The binder covered a surface of strands and loops on an RHS repeat domain-containing protein from Escherichia coli, where exposed aromatic and aliphatic side chains lay beside a loop bearing an aspartate. It was an antibody Fv, with a heavy chain (HC) and a light chain (LC) each numbered sequentially. All structures and binding outcomes described here were predicted by computer, and none was measured.

Target sequence: KKEHTDGSVTQSQFDAVGRLKTQTDAAGRTTEYSPDVVTGLITRITTPDGRASAFYYNPHSDFPCATEDATGSRKTMTWSRYGQLLSFTNCSGYVTRYDRQLTSATG

Starting design: VH: EVQLVESGGGVVQPGGSLRLSCVASGFILGSSSMNWVRQAPGKGLEWVAFVRRGSNEKYYAESVRGRFTISRDDSKNTVFLQMDSLRPEDTAIYYCAKEVFLFLGFGLRSFFFHWGQGTLVTVSS VL: QSALTQPASVSGSPGQSITISCTGTTSDIGLFDNVSWYQQHPGKAPKAIIFDVSQRLSGISNRFSGSKFGNTASLTISGLQAEDEADYYCAAYTDDDRWLFGGGTKVTVL

Backbone model:
Amino acid sequence: KKEHTDGSVTQSQFDAVGRLKTQTDAAGRTTEYSPDVVTGLITRITTPDGRASAFYYNPHSDFPCATEDATGSRKTMTWSRYGQLLSFTNCSGYVTRYDRQLTSATG
Amino acid sequence: EVQLVESGGGVVQPGGSLRLSCVASGFILGSSSMNWVRQAPGKGLEWVAFVRRGSNEKYYAESVRGRFTISRDDSKNTVFLQMDSLRPEDTAIYYCAKEVFLFLGFGLRSFFFHWGQGTLVTVSS
Amino acid sequence: QSALTQPASVSGSPGQSITISCTGTTSDIGLFDNVSWYQQHPGKAPKAIIFDVSQRLSGISNRFSGSKFGNTASLTISGLQAEDEADYYCAAYTDDDRWLFGGGTKVTVL
Repeated sequence: KKEHTDGSVTQSQFDAVGRLKTQTDAAGRTTEYSPDVVTGLITRITTPDGRASAFYYNPHSDFPCATEDATGSRKTMTWSRYGQLLSFTNCSGYVTRYDRQLTSATG
Repeated sequence: EVQLVESGGGVVQPGGSLRLSCVASGFILGSSSMNWVRQAPGKGLEWVAFVRRGSNEKYYAESVRGRFTISRDDSKNTVFLQMDSLRPEDTAIYYCAKEVFLFLGFGLRSFFFHWGQGTLVTVSS
Repeated sequence: QSALTQPASVSGSPGQSITISCTGTTSDIGLFDNVSWYQQHPGKAPKAIIFDVSQRLSGISNRFSGSKFGNTASLTISGLQAEDEADYYCAAYTDDDRWLFGGGTKVTVL
């Protein structure tokens, strides 16, 4: 059985229109999600300890272009047309680029 | 309640054309990325085409590229699939499916949450 | 476009557990956790039951569980019941074809 990085089994709660509301691990700890009421895209994640991260989207994109952690640290991202992360810019402006060929192995 | 209703299927000769429609209700279509997925008789599911929410960004399976065109009219809550140069292997039930995209903090996930009932396309001489 | 490999059929008696495998390449399944499972009863549209390898959607019984090891994702149905008789499809995101489905597995309850 595959588990998340914390080793727990997660239950997910969606509303009728497909907006994710919560996930609960095996210990009963709950992560809260704040979906955009229209798009359903996750704009905020609140971990069980109350820390929150915000996520921002360009118009007409399903992928976040930026995130902001609880300290206000902002990072930006670019994505392939298939939703693979291509670049990541930290709050100091340093860019990490991901080689799409290294994340895609032809079978 | 979310509903997707496909129509426009029928019998057509090879080389012919059909236009499928998918009418959405219970949500704002312009806020959702939409797909067509097909299922040949007695066979499995095959992804066909994708259109990004509120935009002209479109992708196609190689098997239909250049012959099929996906489009949307958000004012009518409708997605279309224009199918040209039809072949017998295009015979299938065509489903309209709403894709959900989730950034979970540790990665991006997506899947087909809502499906229509499908419309049958038969391509035969 | 290549398909993910599933067994054509799996059967079990009521109350038993069964497992459906879904095997792809490293680029289809091994490196990514974007695997979903769909249940399709005869004459009906597919219904999503699991996403992100193992996450059940709302209303899906905890008798359904998903896992992944290497290039193989698995769906396990415990406490098999008559209504579980259906076709099951895995799906994975691919770099070239966006979505790739398995060939489907017919589950029969004896």

In the first trial, LC T94D gave a variant expected to bind more strongly than the starting design. Neither the threonine nor the aspartate at this CDR-L3 position held a steady contact with the target, so the contacts did not explain the gain. The swap was carried forward.

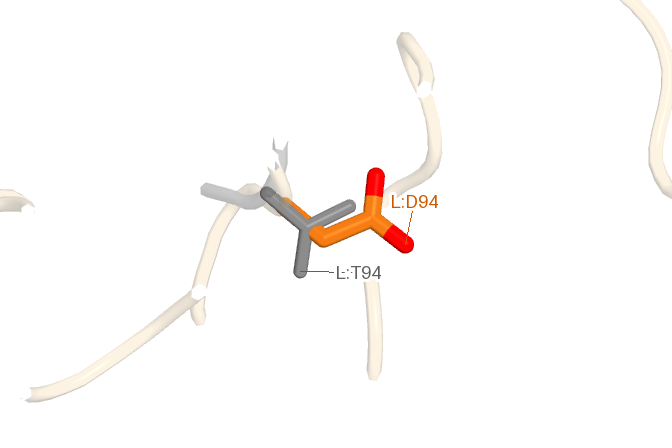
LC T94D, with no target residue near enough to draw; in close-ups, old side chains are gray, new ones orange and target residues blue. In every panel, a dashed line is a polar contact in that particular model; the text counts only contacts that most of the models share.

When introduced together, HC L108G/LC Q55M greatly impaired predicted binding. HC L108 in CDR-H3 had rested against target F63 and G83, while LC Q55 in CDR-L2 had touched target V9 and hydrogen-bonded to Q23. The variant could not be placed reliably on the target. Glycine removed a hydrophobic side chain and methionine a polar amide, and either loss might have been responsible.

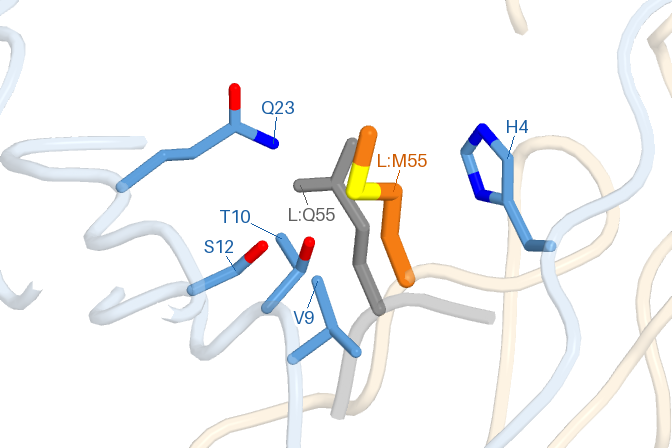
LC Q55M with target H4, V9, T10, S12 and Q23.

The HC F103N variant engaged the target far less strongly in the model than the best design so far. This CDR-H3 phenylalanine had nestled against target F55, P64 and W79, and without it no dependable complex emerged. A small polar amide was probably a poor substitute for a ring in such a hydrophobic patch.

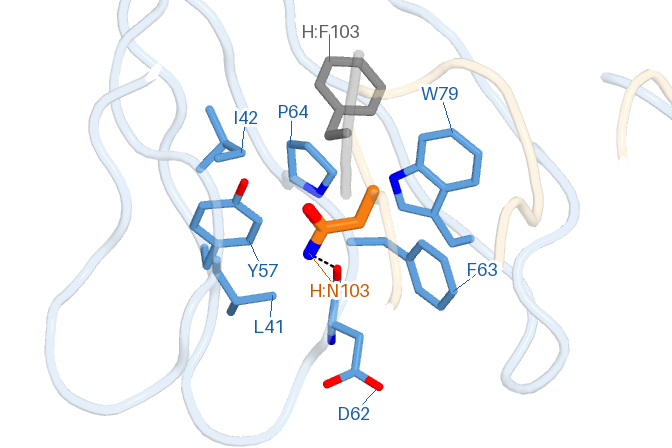
HC F103N with target residues including F63, P64 and W79.

Carrying HC R52L/Y59E, the binder was predicted to underperform the best design so far by a wide margin. In CDR-H2, R52 had formed a salt bridge with target D62, lain against F63 and hydrogen-bonded to the backbone of R81, a residue that HC Y59 also contacted. The variant's placement was uncertain. Leucine could supply neither polar bond and glutamate lacked the tyrosine ring, but their effects were not separated.

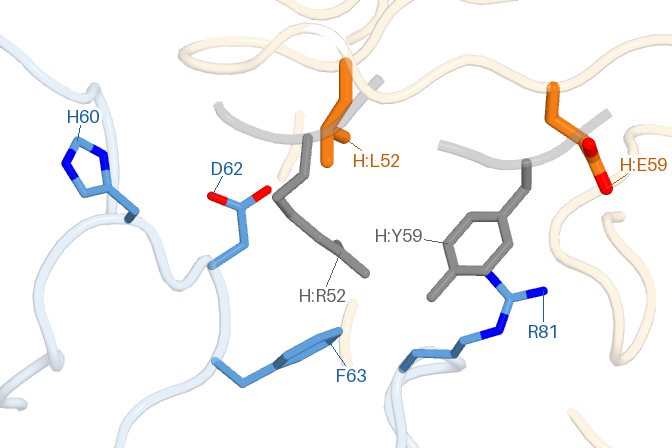
HC R52L/Y59E with target H60, D62, F63 and R81.

For HC F111H/F113N, the computed verdict was a severely impaired binder. Both CDR-H3 rings had leaned on target F14, with HC F113 also covering G18. No trustworthy arrangement was found for the variant, suggesting that this patch needed nonpolar cover from at least one of the two positions.

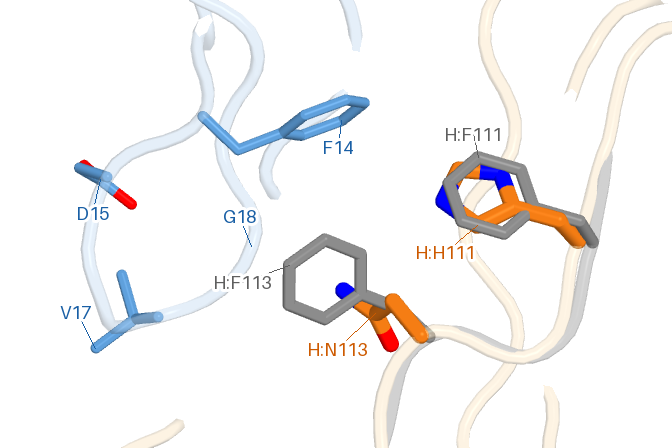
HC F111H/F113N laid onto the earlier design's pose, with target F14, D15, V17 and G18.

The HC F103R/L108V variant was expected to bind much more weakly than the best design so far. It lacked a reliable pose, having put a charge where HC F103 met target F55, P64 and W79, and shortened the leucine beside target F63 and G83. Given the result with asparagine, loss of the ring at HC 103 could have sufficed, leaving the valine's effect unknown.

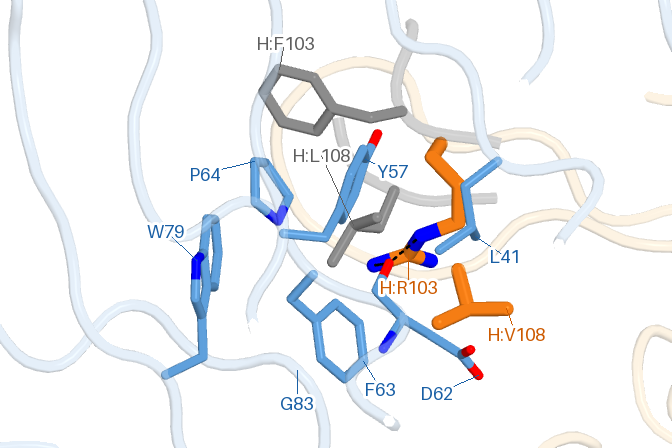
HC F103R/L108V with target residues including F63, P64, W79 and G83.

Introducing HC R53K/LC S58R sharply reduced predicted binding. HC R53 in CDR-H2 had paired its charge with target D62 and hydrogen-bonded to the backbone of N58, P59 and S61. LC S58 in CDR-L2 had bonded to the backbone of target S12 and F14. The variant found no convincing position. Lysine kept the charge but perhaps could not reproduce the branching hydrogen bonds of arginine, or the incoming LC arginine may have crowded the target strand.

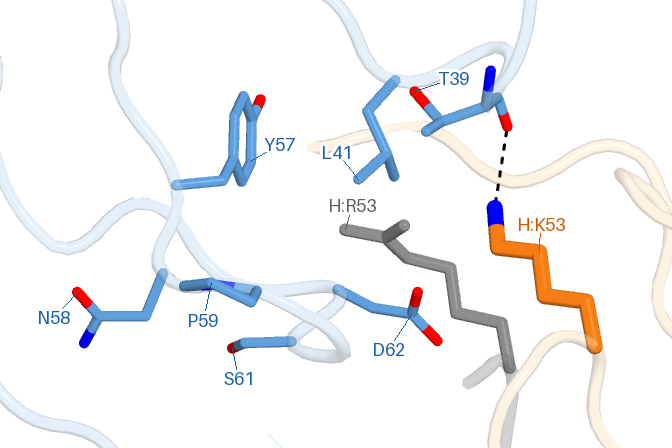
HC R53K with target residues including N58, P59, S61 and D62.

The HC S33E/F113L variant was modelled as engaging the target far more weakly than the best design so far. HC S33 in CDR-H1 had hydrogen-bonded to target D62, and HC F113 had covered target F14 and G18. The complex became uncertain. Repulsion between the glutamate and D62 was one plausible cause, and the loss of a flat ring was another.

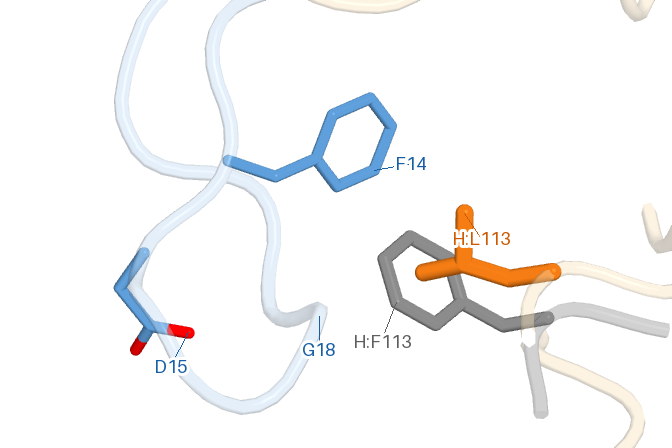
HC F113L with target F14, D15 and G18.

With HC F101N alone, the binder fell far short of the best design so far in predicted binding. The CDR-H3 ring had lain over target D62 and F63, and no reliable pose survived its removal. Although the neighbouring aspartate was charged, the position appeared to need a broad nonpolar surface.

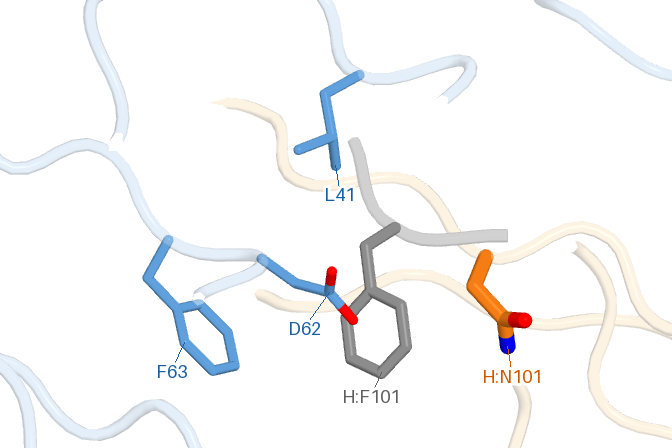
HC F101N with target L41, D62 and F63.

HC F106M was judged computationally to be an impaired binder, though less drastically. Neither side chain at this CDR-H3 position touched the target steadily. Elsewhere, HC Y59 gained contact with target Y82 and LC R56 with target V9, so the contacts did not account for the decline.

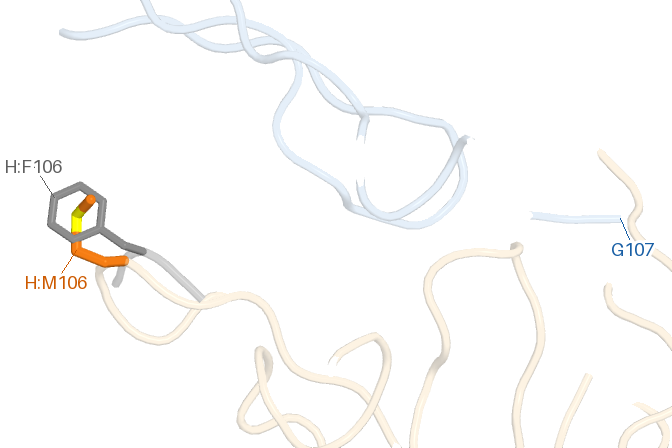
HC F106M with target G107.

The LC L57K variant was expected to show far weaker binding than the best design so far. The CDR-L2 leucine had sat against target F14, and the lysine variant could not be positioned with confidence. A charged group was presumably costly at this hydrophobic contact.

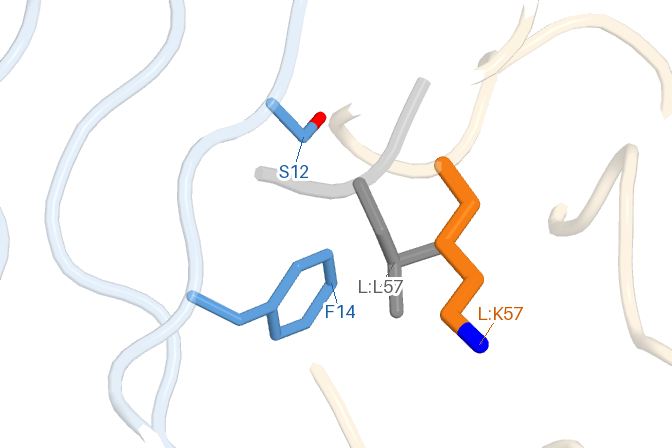
LC L57K with target S12 and F14.

Together, HC V100G/F101N heavily impaired modelled binding. In CDR-H3, V100 had only grazed target G18, whereas F101 had covered target D62 and F63. The pose was again unreliable. Since HC F101N had done as much alone, the trial revealed little about the glycine.

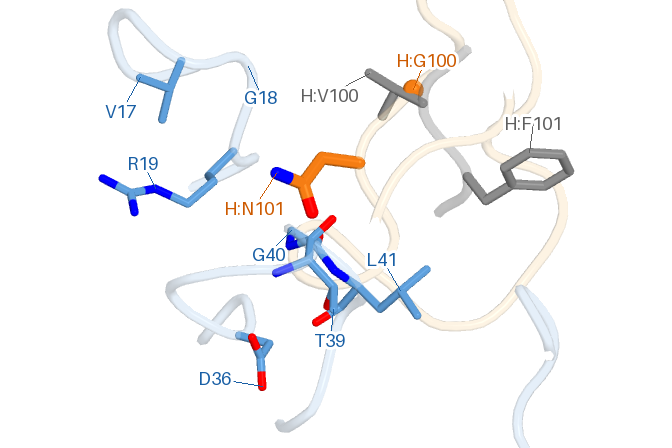
HC V100G/F101N laid onto the earlier design's pose, with target residues including V17, G18 and L41.

The HC E99Q/LC R98F variant was predicted to engage the target more strongly than the best design so far. Position 99 of the HC, in CDR-H3, made no steady contact before or after. In CDR-L3, phenylalanine reached target Y82, where arginine had made no lasting contact. This aromatic pairing offered a likely explanation, although neutralizing the glutamate could also have contributed. Both swaps were kept.

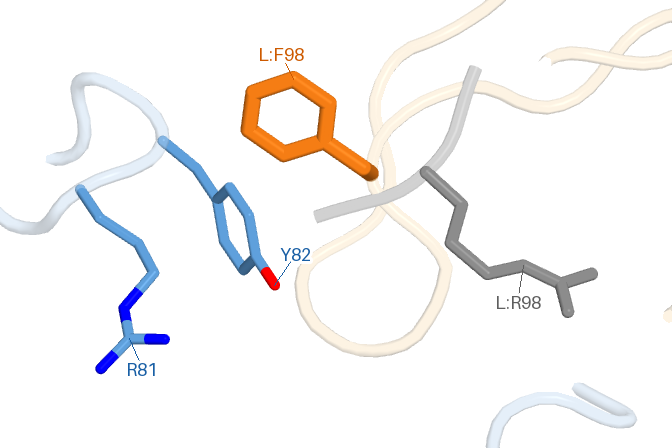
LC R98F with target R81 and Y82.

Bearing HC R53S/LC R56Q, the binder greatly underperformed the new best design in the prediction. HC R53 had bridged to target D62, touched H60 and bonded to the backbone of N58 and S61, while LC R56 in CDR-L2 had merely brushed target residues V9 to S12. No credible complex was obtained. The short, uncharged serine seemed the likelier cause, though neither replacement of HC R53 was tested alone.

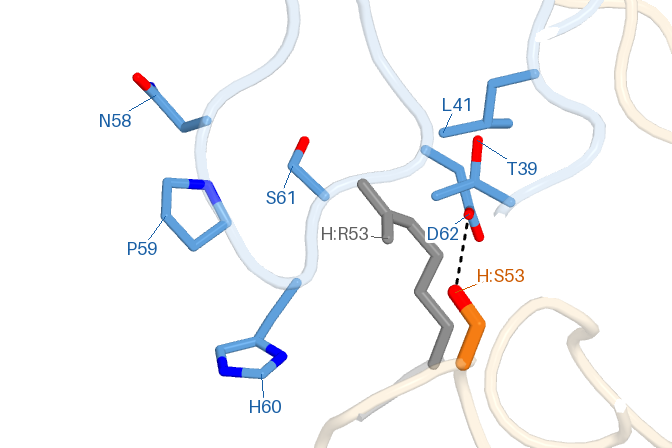
HC R53S with target residues including N58, H60, S61 and D62.

For HC L108V/LC D95L, the predicted verdict was an improved binder, and both swaps were kept. The valine retained contact with target F63 and met W79 in place of G83. The CDR-L3 leucine preserved a backbone hydrogen bond to target Y82 and added side-chain contact with Y82, Q101 and L102. LC F32 and Y93 also settled against target Y82, and LC V53 against H4, while HC L102 lost target I42. Fuller burial of Y82 may have driven the gain, but neither swap was isolated. The valine's presence here also pointed to HC F103R as the main liability in their earlier pairing.

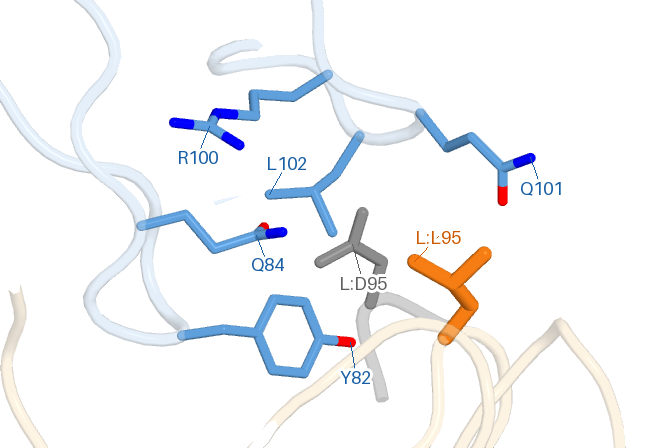
LC D95L with target Y82, Q84, R100, Q101 and L102.

This variant was the best overall, combining HC E99Q/L108V with LC T94D/D95L/R98F. It had a confidently modelled interface and was predicted to bind far better than the starting design.

Final design: VH: EVQLVESGGGVVQPGGSLRLSCVASGFILGSSSMNWVRQAPGKGLEWVAFVRRGSNEKYYAESVRGRFTISRDDSKNTVFLQMDSLRPEDTAIYYCAKQVFLFLGFGVRSFFFHWGQGTLVTVSS VL: QSALTQPASVSGSPGQSITISCTGTTSDIGLFDNVSWYQQHPGKAPKAIIFDVSQRLSGISNRFSGSKFGNTASLTISGLQAEDEADYYCAAYDLDDFWLFGGGTKVTVL

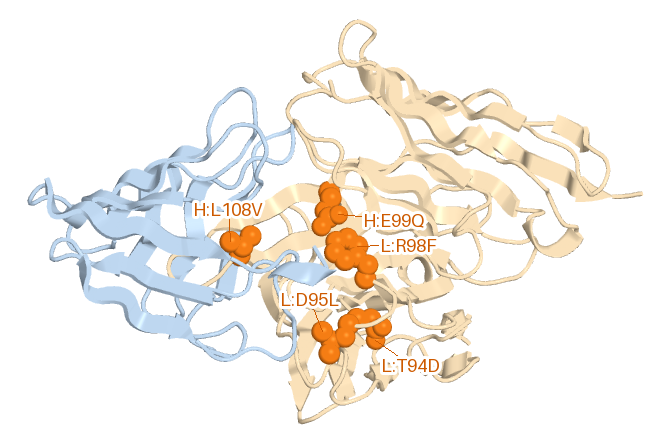
The whole final complex, with the target pale blue, the binder pale orange and side chains that differ from the start as orange spheres.

For this target, the predictions favored hydrophobic cover around a well-coordinated aspartate. Single swaps supported a phenylalanine at HC 101 against target F63, another at HC 103 against F55, P64 and W79, and a leucine at LC 57 against F14. They also favored keeping HC F106 and adopting LC D94, for reasons that remained unclear. Paired swaps suggested retaining the HC F111 and F113 rings over target F14, and HC R52, R53 and S33 around target D62. Room for improvement appeared near target Y82, with an aliphatic side chain at LC 95 and an aromatic one at LC 98, while HC 108 accommodated valine. The changes to avoid were polar or charged replacements at the hydrophobic contacts and, less certainly, an acid facing D62 or the loss of either arginine that held it.